# Substitutions in a minibinder against Vibrio vulnificus GroES 2

Target, co-chaperonin GroES 2: MNIRPLNDKLIVERQEVENKSEGGIVLTSQSVKKSNRGKVIAAGLGKRLENGERASMEVKVGDVVIFNDGYGVKTEKMDGKEYLILSESDVLAIVE

Starting minibinder, 81 residues: GRLRIRFSANPGSSVFARALEAADNLDEEDREALLRALARNMRSSRERRIVRRHFRRYRRRGGTPEAFAEALADIERELRQ

Backbone model:
């Protein structure tokens, strides 16, 4: 993906939930459960401050985050992967 | 891995509110990890005791999204006292 977010925006690849069949992979009749964890693949430079400078980003490319997947979060699917466009404020925690 | 909770300048307005909004969408693993991390990030023994008490209550209540939301609300309220 060749997109660079503005301000405090992040592009996050949602972590896939494991599905298995009998014999090693369990397939179920239930819907695939979506994870609220994801890997940050792109990050903005930070919010513009009133003095013209930018607030630093706490979340960095490569971080795994737990995020709030609320109403209005935009998602895109590409090559079987789900990408979300988040603000840094949607991130609850960074997995270390 | 362990979690580093993302705080704003005002913890009561950022992490608690966002976690509460996410309560129904987080799984049990993430809810528990967030409450443990919250306790670890408290500045004082009093604050840690408050969080740990409500974490124990949360687990006794089955670790449900509803119990998580109540735990967060109770923690936030008690920390403000």
């Amino acid at each position: 993906m060749n997109i660079r977010p503005l301000n405090d925006k992040l592009i996050v690849e949602r972590q896939e939930v494991e599905n298995k069949s009998e014999g090693g992979i369990v397939l179920t009749s239930q819907s695939v459960k979506k994870s609220n964890r994801g890997k940050v693949i792109a990050a903005g430079l930070g919010k513009r401050l009133e003095n013209g400078e930018r607030a630093s980003m706490e979340v960095k490319v490569g971080d795994v985050v737990i995020f709030n997947d609320g109403y209005g979060v935009k998602t895109e699917k590409m090559d079987g992967k789900e990408y979300l466009i988040l603000s840094e404020s949607d991130v609850l925690a960074i997995v270390e | 891995g362990r979690l580093r909770i993302r705080f704003s300048a005002n913890p009561g307005s950022s992490v608690f509110a966002r976690a509460l909004e996410a309560a129904d969408n987080l799984d049990e693993e993430d809810r528990e990890a967030l409450l443990r991390a919250l306790a670890r990030n408290m500045r004082s023994s009093r604050e840690r005791r408050i969080v740990r008490r409500h974490f124990r209550r949360y687990r006794r209540r089955g670790g449900t999204p509803e119990a998580f939301a109540e735990a967060l609300a109770d923690i936030e309220r008690e920390l403000r006292q």

All structures and binding effects described here were computed; none were measured.

The site centered on a hydrophobic strand surface formed by target I66, L92, A93 and V95, bordered by basic R37 and acidic E58, E88 and E96. The binder's N-terminal loop paired its backbone with target residues 92–96, while helices 1 and 2 and their connecting loop covered the neighboring surface. Each trial made one substitution in the incumbent, the best design so far, and only substitutions that improved on it were carried forward.

## The hydrophobic surface and the binder's helices

Trial 1 tested L3→F. By the model's reckoning, the variant was a far weaker binder than the incumbent. Leucine in this N-terminal loop position had rested against target I66, A93 and V95, whereas the phenylalanine variant could not be placed reliably. The rigid ring probably fitted this patch poorly despite being hydrophobic.

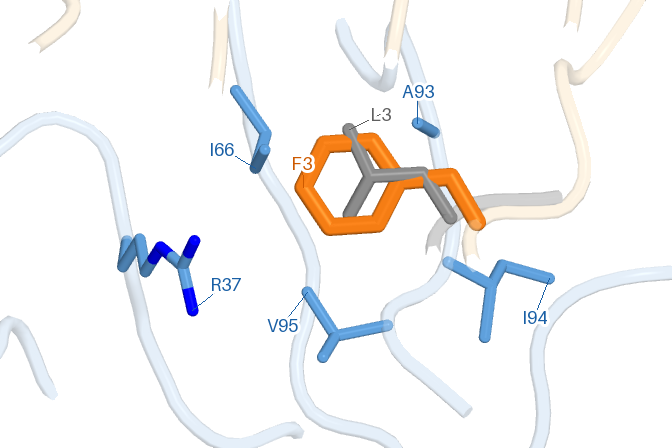
L3→F beside target R37, I66, A93, I94 and V95, with the old side chain in gray, the new one in orange and target residues in blue. Each close-up shows one of several predicted models, with close polar atoms joined by dashes; the text follows the consensus of the predictions, so the two can differ.

In trial 2, D24→P left predicted target engagement comparable to the incumbent's. Neither residue at this helix 1 position kept a contact with the target, although binder D30 gained packing against target R37. Proline often disrupts helices, but no net cost was apparent.

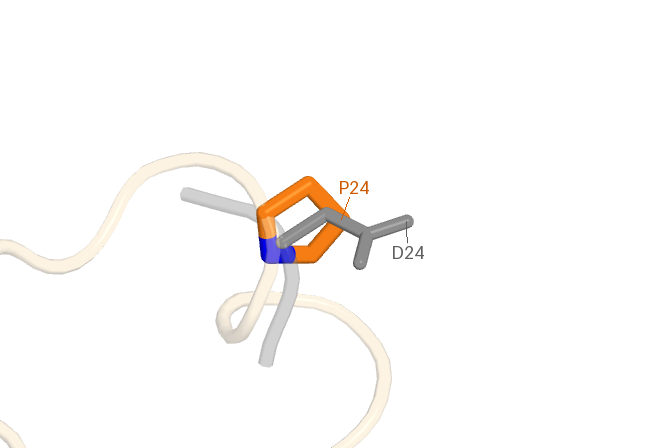
D24→P, with no target residue near enough to draw.

With D30→E in place in trial 3, the binder was predicted to bind far worse. From helix 2, the aspartate had formed a salt bridge with target R37 and lain against I66; glutamate gave no dependable binding mode. Since the charge was preserved, the extra methylene was the likely problem.

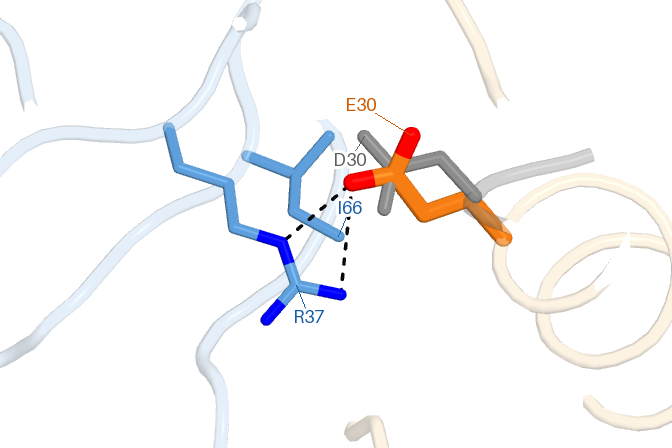
D30→E beside target R37 and I66.

The expectation from trial 4 was that A22→M left binding about unchanged. Alanine in helix 1 had touched target N68, and methionine also reached N36, F67 and L92. Binder R18 additionally gained a hydrogen bond to the backbone of target V91. The contacts did not explain why this wider footprint brought no benefit.

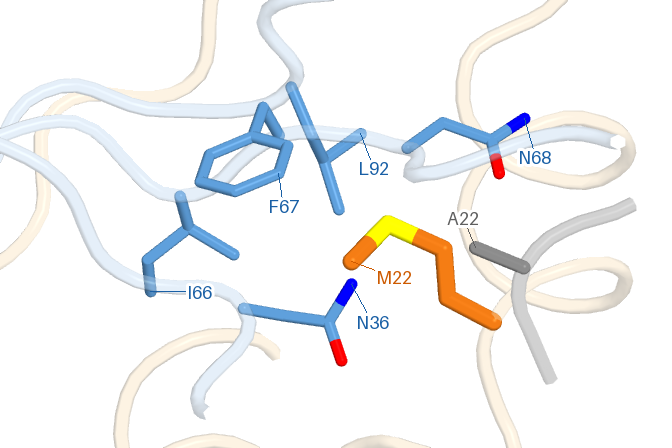
A22→M among target N36, I66, F67, N68 and L92.

In trial 5, F55→L left the modelled complex about as stable as before. Neither side chain engaged the target steadily from this helix 3 position, which plausibly made the hydrophobic exchange easy to tolerate.

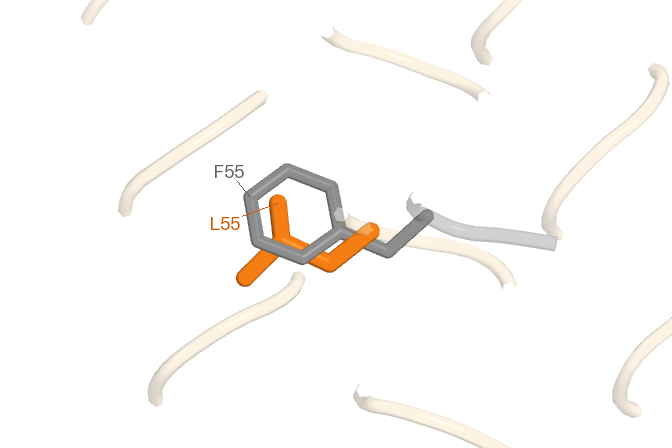
F55→L, with no target residue within drawing range.

For L34→M in trial 6, predicted binding deteriorated relative to the incumbent. The helix 2 leucine had leaned against target L92, and with methionine the binder's placement became uncertain. A branched leucine may have matched that surface better than a flexible, linear chain.

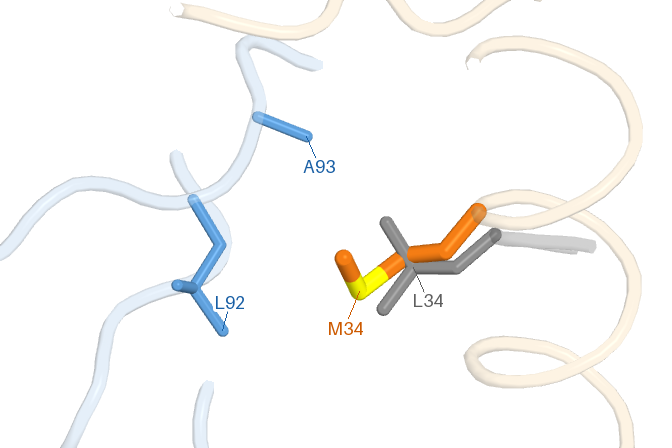
L34→M beside target L92 and A93.

## The connecting loop and the charged borders

Trial 7 introduced L26→F, which the model judged a far weaker binder. Leucine in the loop between helices 1 and 2 had nestled against target N36 and L92. No trustworthy arrangement emerged with phenylalanine, suggesting too little room for an aromatic ring.

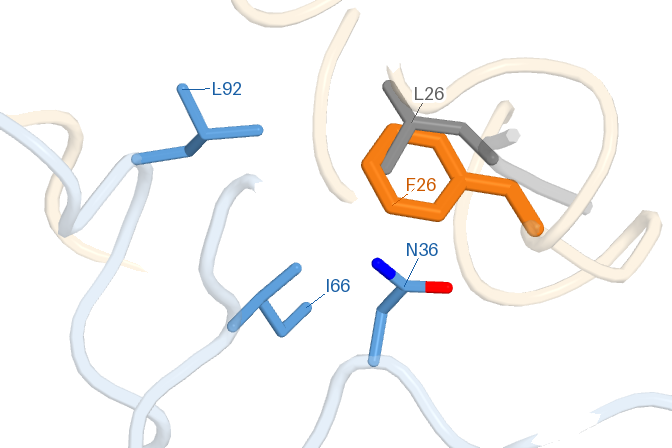
L26→F near target N36, I66 and L92.

In trial 8, R4→E sharply reduced computed target engagement. This N-terminal arginine had made salt bridges with target E58 and E96 and a backbone hydrogen bond with I94. The variant had no well-defined position on the target, probably because attraction to the two glutamates had become repulsion.

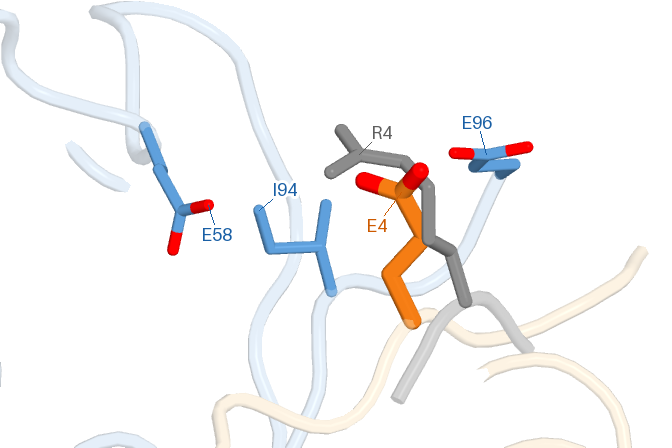
R4→E beside target E58, I94 and E96.

With D27→I in trial 9, the binder was expected to bind about equally well. The aspartate in the connecting loop had only grazed target K33, and isoleucine only grazed V17. Binder R18 gained a hydrogen bond from its backbone to target N68. Position 27 appeared peripheral in this arrangement.

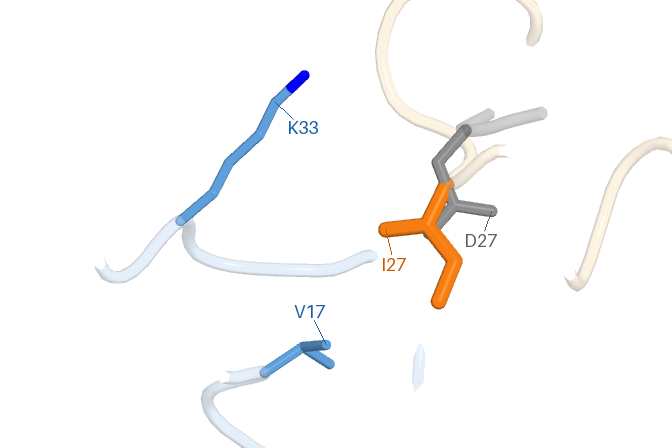
D27→I with target V17 and K33.

The prediction in trial 10 was that R6→E weakened binding. The N-terminal arginine had formed salt bridges with target E58 and E88, contacted V91 and paired its backbone with L92. Glutamate left the binding mode unresolved. As at position 4, a negative charge seemed ill suited to the acidic border.

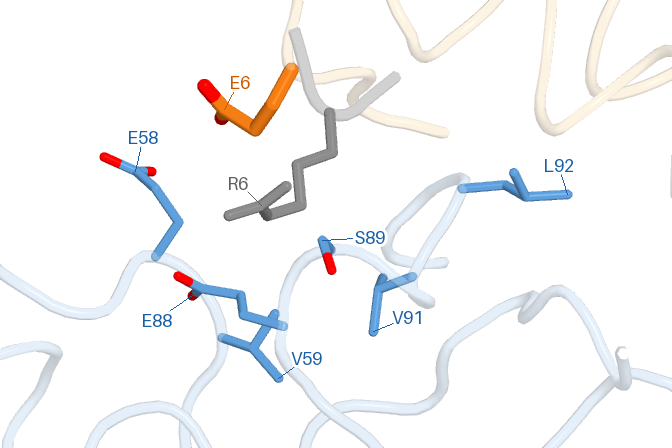
R6→E near target E58, E88, V91 and L92.

In trial 11, E29→D left the predicted stability of the complex essentially unchanged. The helix 2 glutamate had brushed target R37, and the shorter aspartate held no lasting contact. Unlike its neighbor D30, this binder residue apparently contributed little.

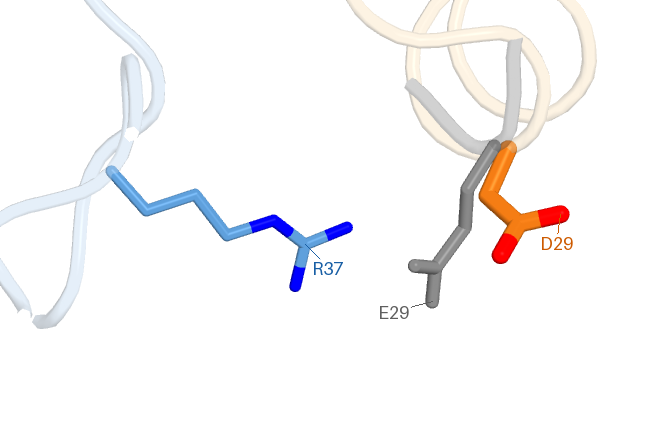
E29→D beside target R37.

For L26→Q in trial 12, modelled binding fell below the incumbent's. Where leucine had contacted target N36 and L92, the glutamine variant could not be positioned with confidence. Together with the phenylalanine result, this suggested a need for both nonpolar character and moderate size.

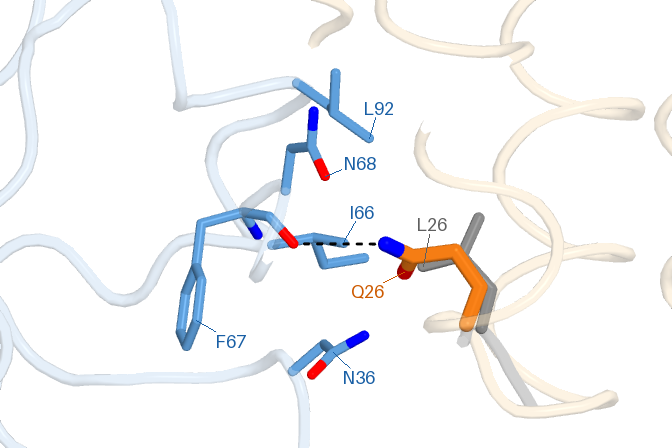
L26→Q among target N36, I66, F67, N68 and L92.

## The N-terminal loop along the target strand

Trial 13 tested L3→E. By the model's estimate, the variant was a stronger binder, and it became the incumbent. Leucine had contacted target I66, A93 and V95; glutamate retained V95 and formed a salt bridge with R37.

The pose also shifted, moving the backbone pairing by two residues. Binder R4 replaced R2 opposite target E96 and lost its salt bridge with target E58, while binder R6 replaced R4 opposite target I94. Binder I5 came against target I66. The new charge pair probably favored this register, with I5 taking over part of the former leucine's hydrophobic role.

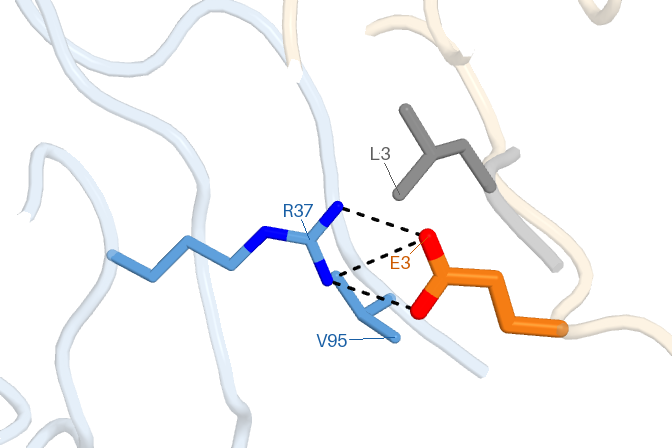
L3→E beside target R37 and V95, with the old binder laid onto the new pose.

In trial 14, E3→A reduced predicted engagement relative to the new incumbent. Alanine lost the salt bridge with target R37 and made only glancing contact with target residues 93–96. The backbone pairing reverted to its original register, and binder I5 left target I66. This supported the inference that glutamate held the shifted arrangement, and E3 was retained.

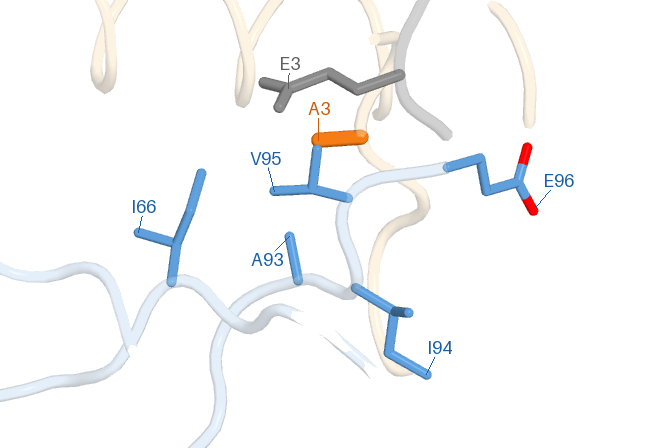
E3→A near target I66 and residues 93–96, with the old binder laid onto the new pose.

With S8→P in place in trial 15, the binder was predicted to bind better, and the substitution was kept. Serine had hydrogen-bonded to target E58, touched V91 and paired its backbone with L92. Proline instead lay against L92, and binder I5 lost its contact with target I66. The contacts alone did not explain the gain; proline may have stiffened the loop in a shape suited to binding.

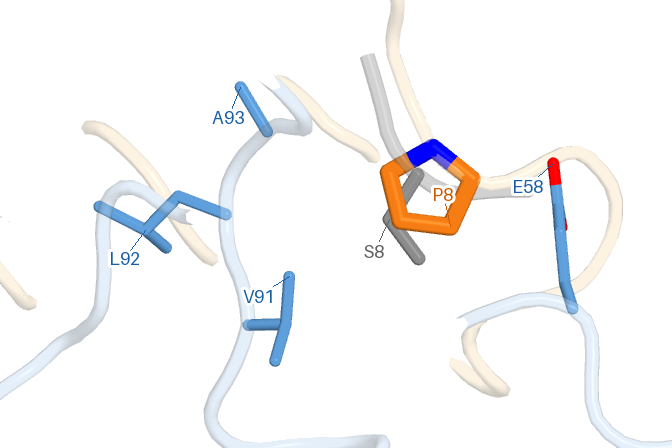
S8→P near target E58, V91, L92 and A93.

The expectation from trial 16 was that I5→L strengthened binding, and this variant became the incumbent. Isoleucine had touched only target V95, whereas leucine reached I66, A93 and V95, the patch originally covered by binder L3. Binder R6 lost its packing against target I94. Branching farther from the backbone probably let the side chain cover the patch more fully.

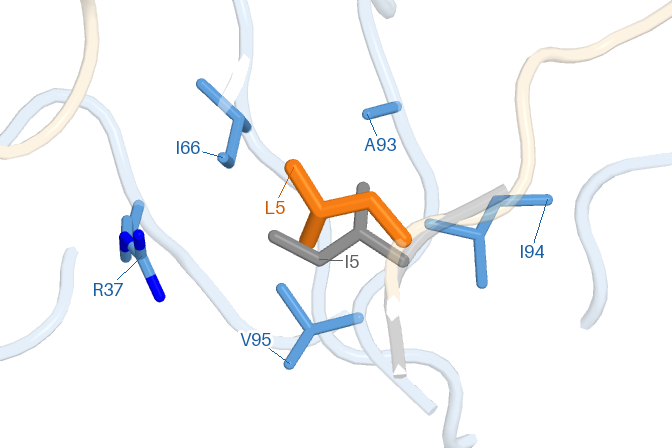
I5→L among target R37, I66, A93, I94 and V95.

In trial 17, A9→S left the computed complex about as stable as the incumbent's and was not adopted. Serine preserved the loop's backbone hydrogen bond to target E58 and added another through its side chain. The cost of displacing water from these polar groups may have offset the new bond.

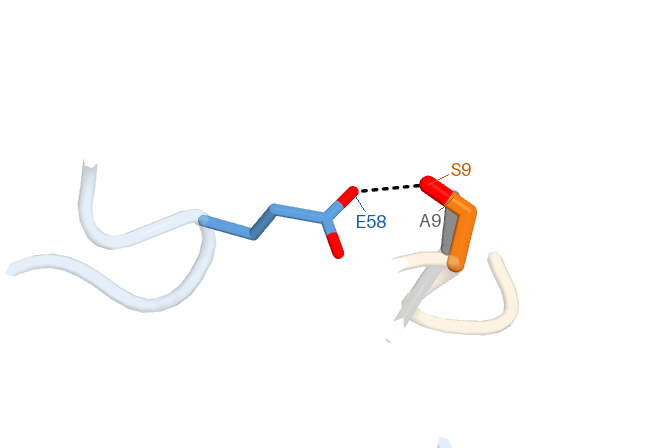
A9→S beside target E58.

## The assembled interface

The best design carried L3→E, I5→L and S8→P. It was predicted to bind far better than the starting design, and its interface was modelled with confidence.

Final sequence: GRERLRFPANPGSSVFARALEAADNLDEEDREALLRALARNMRSSRERRIVRRHFRRYRRRGGTPEAFAEALADIERELRQ

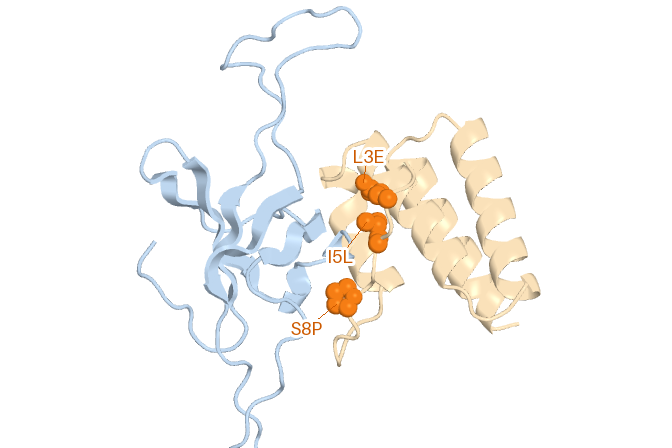
The whole final complex, with the target in pale blue, the binder in pale orange and side chains that differ from the start as orange spheres.

The predictions favored an N-terminal loop whose backbone paired with target E96 and I94 through binder R4 and R6. Along it, they favored glutamate at position 3 facing target R37, leucine at 5 covering target I66, A93 and V95, and proline at 8, which lay against target E58 in the final model. Binder R6 supplied positive charge to target E58 and E96. Acidic residues at positions 4 and 6 were disfavored, though tested only in the original register.

Beyond that loop, the predictions favored keeping leucines at binder positions 26 and 34 against target L92, and the short aspartate at 30 against target R37 and I66. They argued against phenylalanine at 3 or 26, glutamine at 26, and even the conservative changes to glutamate at 30 or methionine at 34. Added contacts at 9 and 22 made little difference. Overall, the modelled target rewarded well-fitted aliphatic side chains on its hydrophobic surface and complementary charges along its borders.